# A nanobody on a helix-turn-helix protein: reading the interface one substitution at a time

An arginine on a target helix, with isoleucines and a tyrosine for neighbors, gives this site its character: a positive charge in partly greasy surroundings. The target is a helix-turn-helix type 11 domain-containing protein from candidate division MSBL1, and the sequence shown may be one domain of it. The binder is a nanobody.

Target sequence: MKKRQILNALKNADKPLTIKELSEETDISISSLRMDLYRLQEEGEVESREEQGDLRWKIKVSTSIEEKYEKMSKNIHRD

Starting nanobody sequence: QVQLQESGGGLVQPGGSLRLSCAASGFTFDIEFMRWYRQAPGEEREFVAFIRWNGGYKNYADSVKGRFTISRDNGKNTLYLQMNSLKPEDTAVYFCVARDLYGNDSWGQGTQVTVSS

This is the structural model for those sequences.
């Protein structure tokens, strides 16, 4: 699995990518990318959403510290 | 290779309902996700609804959200589109489309939906 290459391409894109766009960026075949992307999604590293009839992939921004700060920021705003 | 056949289209009055079916055959275990698209005469093809075949994830175009429901029946390899509260602007040929594990799309032949008084 080419985890580092995939994650770097998604991070550098600034926007969610289709598997075709990611294949072009990484030169990894679509079939190989699909297996890796679904594994990475199960591991919590990436996420996907439908946009205009295709799946688009992005880095999943999820750390316990980051989630904590987001919650604190909302509470401060309310106060 | 997946073969798709739509059915269930017809003429319906505004406010009515229809349920479209899309029967999938061939290498159905190769389906990653499926969609419904529609195309009115002289218009561009428009996305309607999306379902991941084995994951339960669904999404809809804003214009049909709350009125249409995409679903599937794994036992029958059939995709459905329940269309409620139909409006004249829903008039179009509706296509089901399957994405395979290799990035290719397979299209059905389409079924006509006409919403008219």
């Amino acid at each position: 699995m080419k985890k580092r290459q995939i994650l770097n391409a998604l991070k550098n894109a600034d926007k969610p990518l289709t598997i075709k766009e990611l294949s072009e960026e990484t030169d990894i075949s679509i079939s190989s990318l699909r297996m890796d992307l679904y594994r990475l999604q199960e591991e919590g590293e990436v996420e996907s959403r439908e946009e205009q009839g295709d799946l688009r992939w992005k880095i999943k921004v999820s750390t316990s510290i980051e989630e904590k700060y987001e919650k604190m920021s909302k509470n401060i705003h309310r106060d | 290779q997946v073969q798709l056949q739509e059915s269930g289209g017809g003429l319906v009055q505004p406010g009515g309902s229809l349920r479209l079916s899309c029967a999938a055959s061939g290498f159905t275990f190769d389906i990653e996700f499926m969609r419904w698209y529609r195309q009115a005469p002289g218009e561009e093809r428009e996305f309607v609804a999306f379902i991941r075949w084995n994951g339960g994830y669904k999404n809809y175009a804003d214009s049909v959200k709350g009125r249409f429901t995409i679903s599937r029946d794994n036992g029958k390899n059939t995709l459905y589109l329940q269309m409620n509260s139909l409006k004249p602007e829903d008039t179009a040929v509706y296509f089901c489309v399957a994405r395979d594990l290799y990035g290719n799309d397979s299209w059905g032949q389409g079924t006509q939906v006409t919403v008219s008084s």

Numbering runs sequentially along each chain. The arginine is target R34. Near it are target I19, I30 and Y38, and beyond them lies a strand region with S48, R49, E50, D54, L55 and W57. The structures are models, and every verdict below rests on computed interface scores, not on measured affinities.

The starting nanobody is the first incumbent. Each mutant is compared with the incumbent of the moment and replaces it only if it is predicted to be better.

## 1. Positions 59 and 99

Q: Binder N59 is in CDR2 and binder R99 in CDR3. How does a mutant with N to D at position 59 and R to Y at position 99 compare?

A: It is disfavored by the calculation, and the incumbent stays. N59 hydrogen-bonds to target E50, and R99 forms a salt bridge with target D54. The mutant has no reliably modelled placement, so its new contacts cannot be read. Both substitutions make the binder less positive near target acids, which probably hurts, but their shares cannot be separated.

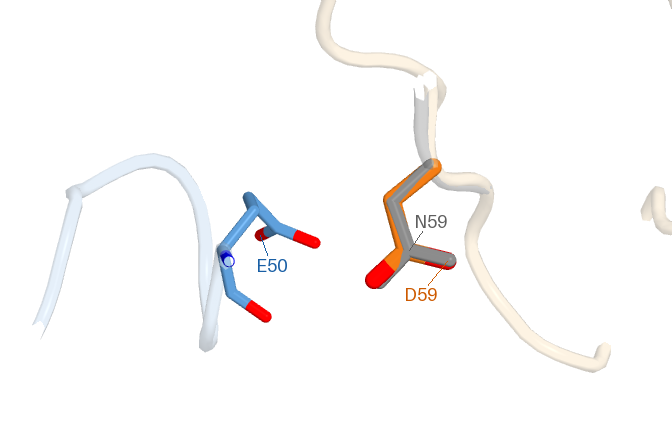
N to D at position 59, laid onto the earlier design's pose, with the old side chain gray, the new one orange and target E50 blue. In every panel, a dashed line is a polar contact in that particular model; the text follows the consensus of the predictions, so the two can differ.

## 2. Positions 59 and 101

Q: The next mutant combines N to D at position 59 with L to D at position 101 in CDR3. Does an acid near target R34 help?

A: This pair is computed to be unfavorable, so the incumbent is unchanged. Binder L101 rests against R34 and hydrogen-bonds to it through its own backbone. An acid there might seem a natural partner for arginine, yet the model finds no dependable pose. D59 again brings a negative charge toward target E50, a plausible part of the problem, though the pair does not isolate it.

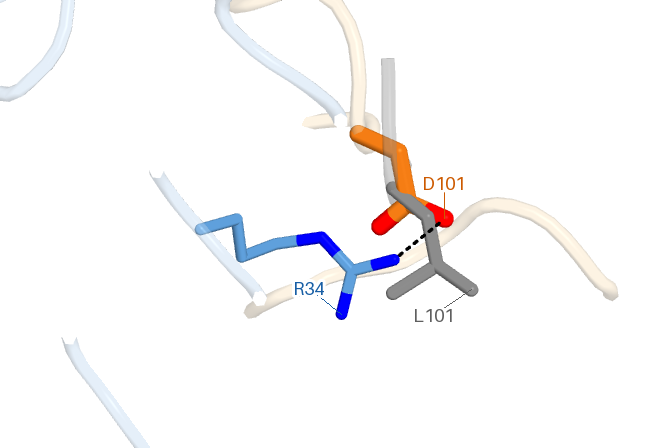
L to D at position 101, shown with target R34.

## 3. Positions 32 and 103

Q: Binder E32 sits in CDR1 and binder G103 in CDR3. What follows from E to N at position 32 with G to L at position 103?

A: The calculation disfavors this mutant, and the incumbent is kept. E32 lies against target R34 and Y38 and hydrogen-bonds to Y38, while G103 only grazes target I30. Neither new side chain can be placed with confidence. Asparagine is neutral, so lost negative charge beside R34 may contribute; the effect of the added bulk at 103 remains unknown.

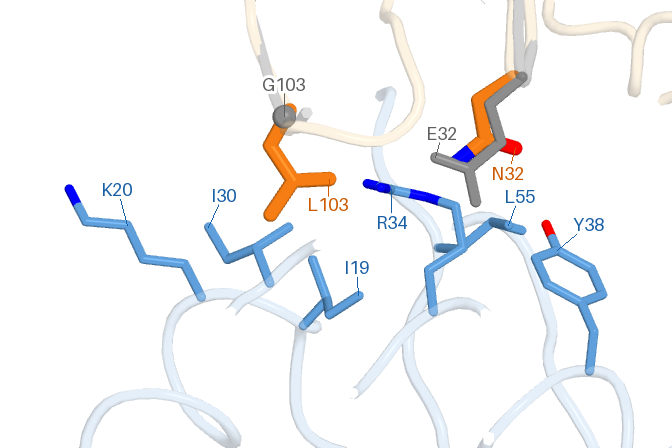
E to N at position 32 and G to L at position 103, laid onto the earlier design's pose, near target I19, I30, R34 and Y38.

## 4. Positions 52 and 57

Q: Two CDR2 residues change together: R to W at position 52 and Y to M at position 57. Can larger or greasier side chains take over?

A: Computed to be unfavorable, the double mutant leaves the incumbent in place. Binder R52 covers target Y38 and hydrogen-bonds to S48. Binder Y57 touches target R49, E50 and L55, and its side chain hydrogen-bonds to the backbone of E50. The new pose is uncertain. Methionine has neither the ring nor the hydroxyl of tyrosine, a likely handicap at 57, but W52 may share the blame.

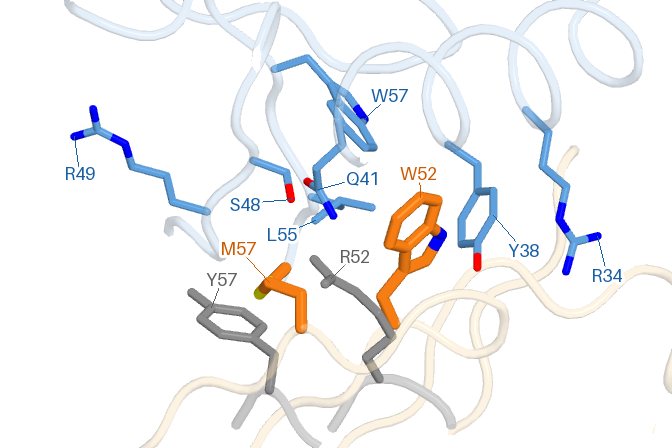
R to W at position 52 and Y to M at position 57, with target Y38, S48, R49 and L55 among the residues drawn.

## 5. Positions 35 and 100

Q: What happens with R to F at position 35 in CDR1 and D to L at position 100 in CDR3?

A: The incumbent survives, because this mutant is disfavored by the calculation. Binder R35 sits over target G53, and its side chain hydrogen-bonds to that residue's backbone; binder D100 has no lasting contact with the target. No trustworthy arrangement emerges for the mutant. Phenylalanine cannot supply arginine's charge or hydrogen bond, a probable cost, while the contacts say little about position 100.

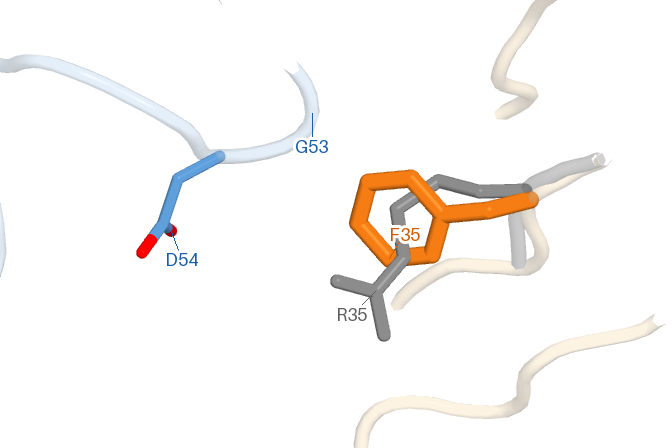
R to F at position 35, laid onto the earlier design's pose, with target G53 and D54.

## 6. Positions 50 and 52

Q: Now CDR2 receives F to R at position 50 and R to Y at position 52. Would a positive charge at 50 profit from target E50?

A: Apparently not in this combination: it is computed to be unfavorable, and the incumbent holds. Binder F50 lies against target E50 and L55, while binder R52 contacts Y38 and S48. The mutant's placement is unreliable. Arginine could attract E50 but is a poorer match for the nonpolar L55, which may explain part of the loss. The change at 52 is a second possible cause.

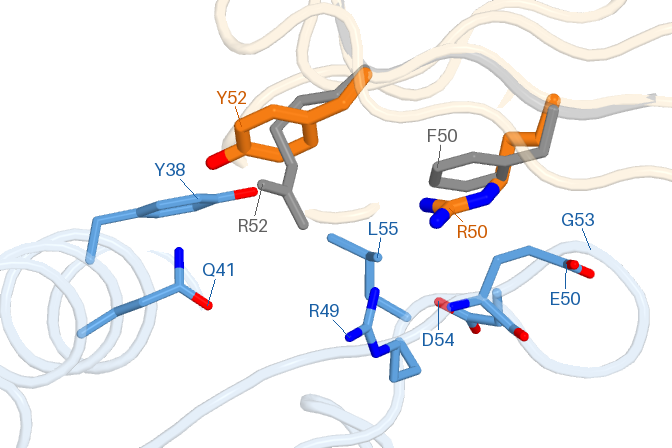
F to R at position 50 and R to Y at position 52, laid onto the earlier design's pose, near target Y38, E50 and L55.

## 7. Positions 35 and 57

Q: Position 35 is tested again, this time R to D, together with Y to H at position 57. Is either replacement tolerated?

A: Not as a pair. The mutant is disfavored by the calculation, and the incumbent remains. R35 holds the backbone of target G53, and Y57 spans target R49, E50 and L55; neither replacement has a dependable modelled position. Aspartate reverses the charge in a region containing target E50 and D54, so repulsion is a reasonable suspicion. Histidine's own effect cannot be extracted.

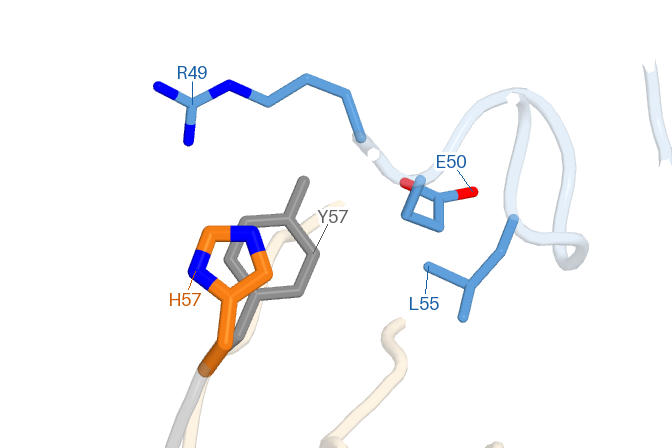
Y to H at position 57, laid onto the earlier design's pose, with target R49, E50 and L55.

## 8. Positions 55 and 103

Q: Two glycines gain side chains: G to Y at position 55 in CDR2 and G to T at position 103 in CDR3. What does the added material do?

A: This mutant is favored by the calculation and becomes the incumbent. T103 now rests against target I30, which G103 only grazed. Y55, like G55 before it, makes no lasting contact. Nearby, binder R52 exchanges its hydrogen bond to target S48 for one to Y38. Threonine's added nonpolar surface plausibly suits I30, but the pair does not show which substitution matters more.

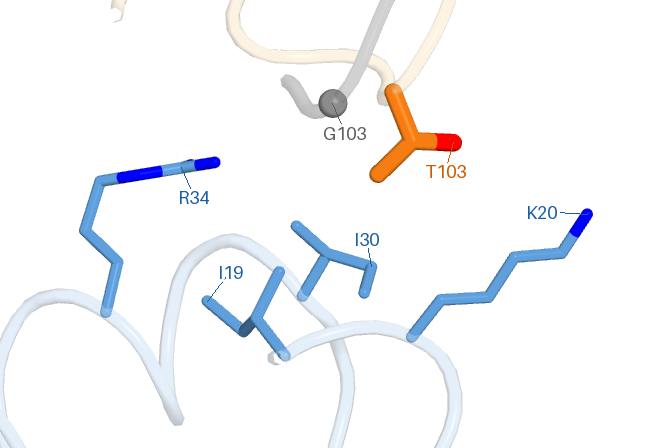
G to T at position 103, with target I19, I30 and R34 among the residues drawn.

## 9. Positions 59 and 101

Q: From the new incumbent, N to T at position 59 is joined with L to F at position 101. How does the pair fare?

A: It is strongly disfavored by the calculation, so the incumbent stands. N59 had hydrogen-bonded to target E50, and L101 had touched R34 while bonding to it through its backbone. The mutant has no credible pose. Threonine can still form hydrogen bonds and phenylalanine is still nonpolar, so the contacts do not explain so large a loss.

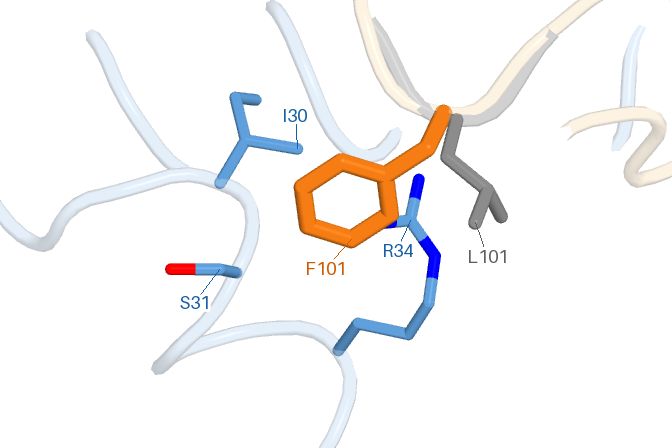
L to F at position 101, laid onto the earlier design's pose, with target I30 and R34.

## 10. Positions 52 and 55

Q: Next come R to A at position 52 and Y to G at position 55, the latter undoing an earlier gain in size. Are these side chains needed?

A: Removing both is computed to be unfavorable, and the incumbent is retained. R52 had hydrogen-bonded to target Y38 and lain against Y38 and L55; Y55 had no lasting contact. With the mutant's pose unresolved, the contacts do not settle which loss matters.

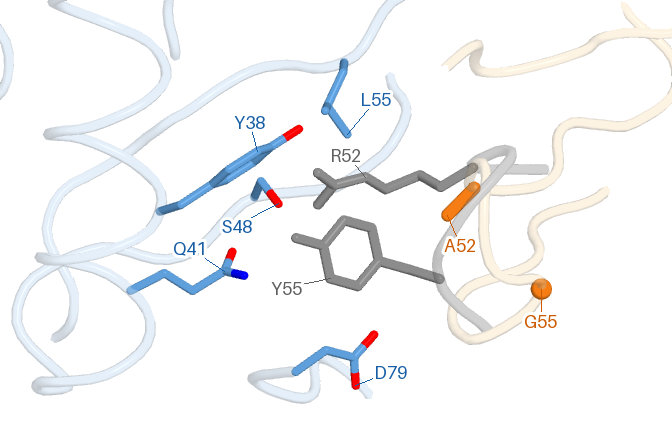
R to A at position 52 and Y to G at position 55, laid onto the earlier design's pose, near target Y38, S48 and L55.

## 11. Positions 52 and 101

Q: R to A at position 52 returns, now paired with L to F at position 101. Does the new pairing change the picture?

A: Yes: the mutant is strongly favored by the calculation and is the new incumbent. The pose shifts. F101 loses the backbone hydrogen bond to target R34 but reaches I19 and I30 as well as R34, while A52 keeps contact with L55. Elsewhere, binder F29 gains a backbone hydrogen bond to R34, and binder D30 a salt bridge with it. E32 gives up its salt bridge with R34 and settles against L55; R35 and F47 lose contacts with G53 and E50. Phenylalanine's broad nonpolar ring probably suits the isoleucines, though A52 may be what permits the shift.

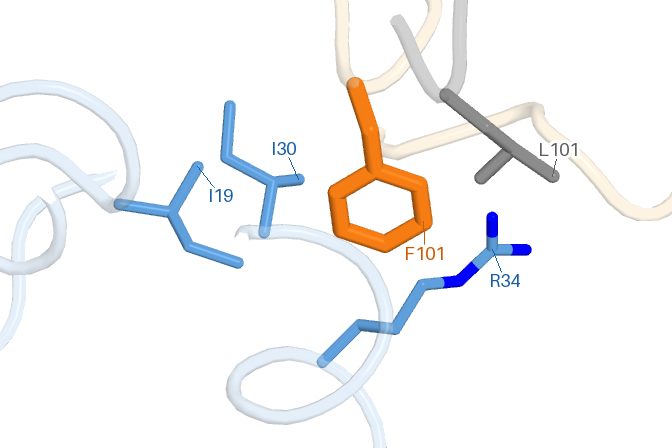
L to F at position 101, shown with target I19, I30 and R34.

## 12. Position 59

Q: N to T at position 59 is now tried alone. Can it improve the contact with target E50?

A: It does, yet the mutant is computed to be unfavorable and the incumbent stays. N59 only brushes E50, whereas T59 hydrogen-bonds to it. Meanwhile binder Y55, which in the shifted pose had become well engaged, loses its side-chain bond to the backbone of target R34, its own backbone bond to Q41 and its contact with L55. It gains a hydrogen bond to S48, and Y57 gains contact with L55. The losses at Y55 probably outweigh the gains.

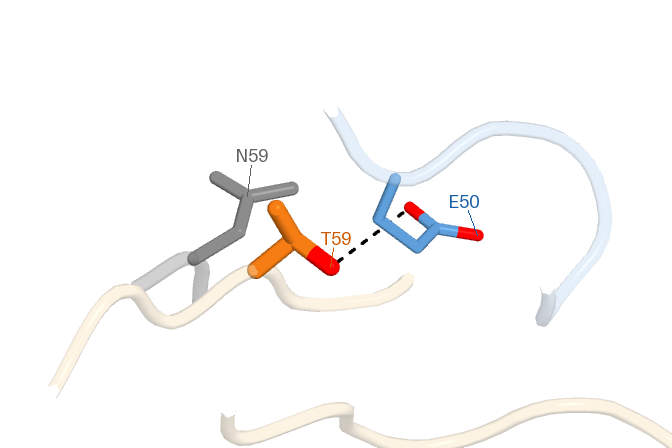
N to T at position 59, with target E50.

## 13. Positions 55 and 59

Q: What if Y to F at position 55 is combined with N to V at position 59?

A: The calculation strongly disfavors this mutant, leaving the incumbent in place. Y55 touches target Y38, L55 and W57, bonds through its side chain to the backbone of R34, and bonds through its own backbone to Q41. No secure pose is found for the mutant. Phenylalanine keeps the ring but lacks the hydroxyl, so the lost side-chain hydrogen bond is a likely cost. V59 could also contribute.

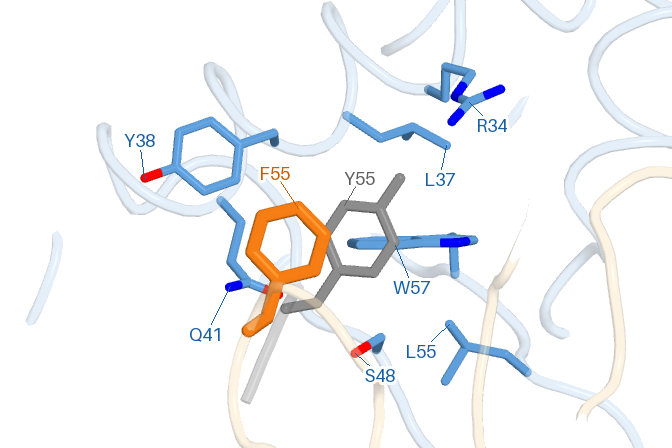
Y to F at position 55, laid onto the earlier design's pose, with target R34, Y38, L55 and W57 among the residues drawn.

## 14. Position 54

Q: Next to Y55, a single CDR2 substitution is made: N to M at position 54. Does a longer, nonpolar side chain belong here?

A: It is favored by the calculation, and the mutant takes over as incumbent. N54 hardly met target Y38; M54 lies against both M35 and Y38. Binder R35 also regains contact with G53, and Y55 adds L37. Methionine's greater nonpolar reach likely explains the gain, and here no second substitution clouds the reading.

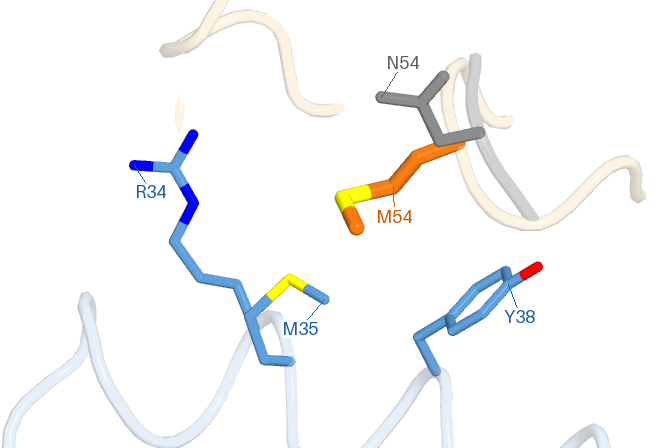
N to M at position 54, with target R34, M35 and Y38.

## 15. Positions 55 and 101

Q: Consider Y to G at position 55 with F to D at position 101. Can the interface manage without both aromatic side chains?

A: Computed to be strongly unfavorable, this mutant does not displace the incumbent. Y55 engages target L37, Y38, L55 and W57 along with its hydrogen bonds to R34 and Q41, and F101 covers I19, I30 and R34. The replacements have no convincing placement. Losing two broad aromatic surfaces at once is the probable reason, with the shares undivided.

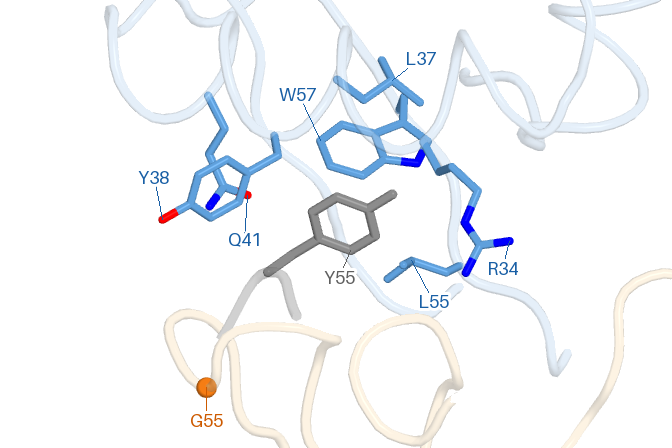
Y to G at position 55, laid onto the earlier design's pose, with target R34, Y38, L55 and W57 among the residues drawn.

## 16. Position 30

Q: Binder D30, in CDR1, forms a salt bridge with target R34. What does D to E at position 30 do?

A: It is computed to be neutral, about level with the incumbent, which is kept. E30 only skims R34, so the salt bridge is no longer seen. Glutamate has the same charge, which may be why the modelled cost is negligible.

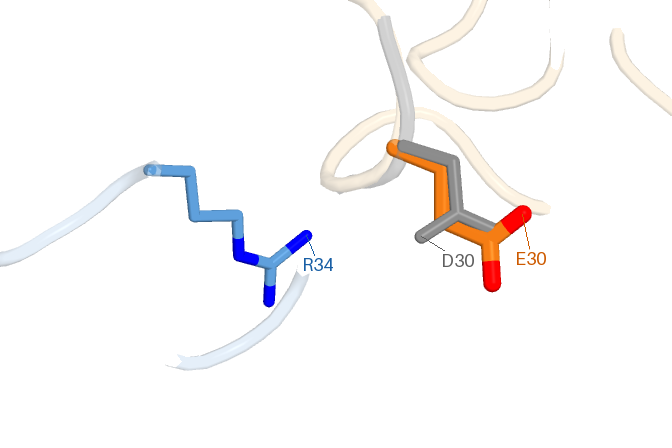
D to E at position 30, with target R34.

## The best design

The last incumbent is the overall best, and its predicted interface is far better than the starting one. It carries A52, M54, Y55, F101 and T103.

Final nanobody sequence: QVQLQESGGGLVQPGGSLRLSCAASGFTFDIEFMRWYRQAPGEEREFVAFIAWMYGYKNYADSVKGRFTISRDNGKNTLYLQMNSLKPEDTAVYFCVARDFYTNDSWGQGTQVTVSS

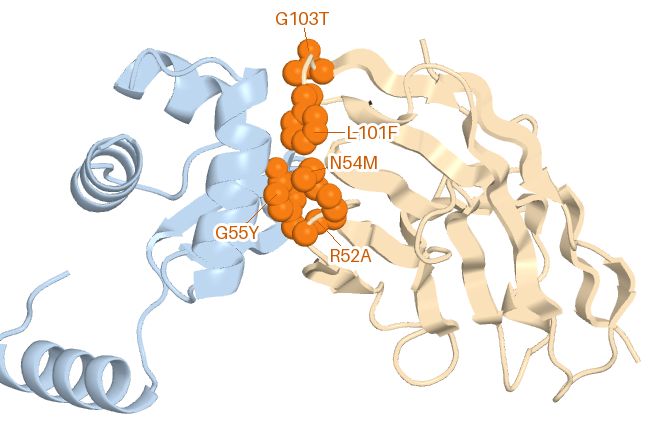
The whole final complex, with the target pale blue, the binder pale orange and the side chains that differ from the start as orange spheres.

## What this target wants from a binder

The predictions favor a broad aromatic side chain at binder position 101, against target I19, I30 and R34. The evidence is conditional: F101 succeeds with A52 but fails alongside T59. At 55 they favor tyrosine, which combines nonpolar contact with a hydrogen bond to the backbone of R34. Glycine and phenylalanine both fail there, though always with a partner change. Methionine at 54 has the clearest support, having been tested alone.

Small A52 is compatible with the best pose, but its own contribution is unproven. An acid at 30 suits R34, with aspartate and glutamate nearly equivalent. Near target E50, G53 and D54, the predictions favor keeping R35 and R99 positive. F50 and Y57 also appear worth preserving, since every replacement tried at either was disfavored, always in company.

At 59, asparagine is the safest choice: threonine alone is predicted to be worse even though it gains a hydrogen bond. That is the broader lesson. One new contact does not guarantee a better interface if it disturbs a well-placed neighbor. The predictions advise against adding acids near E50, or trading the nonpolar contacts around I19, I30 and L55 for charge.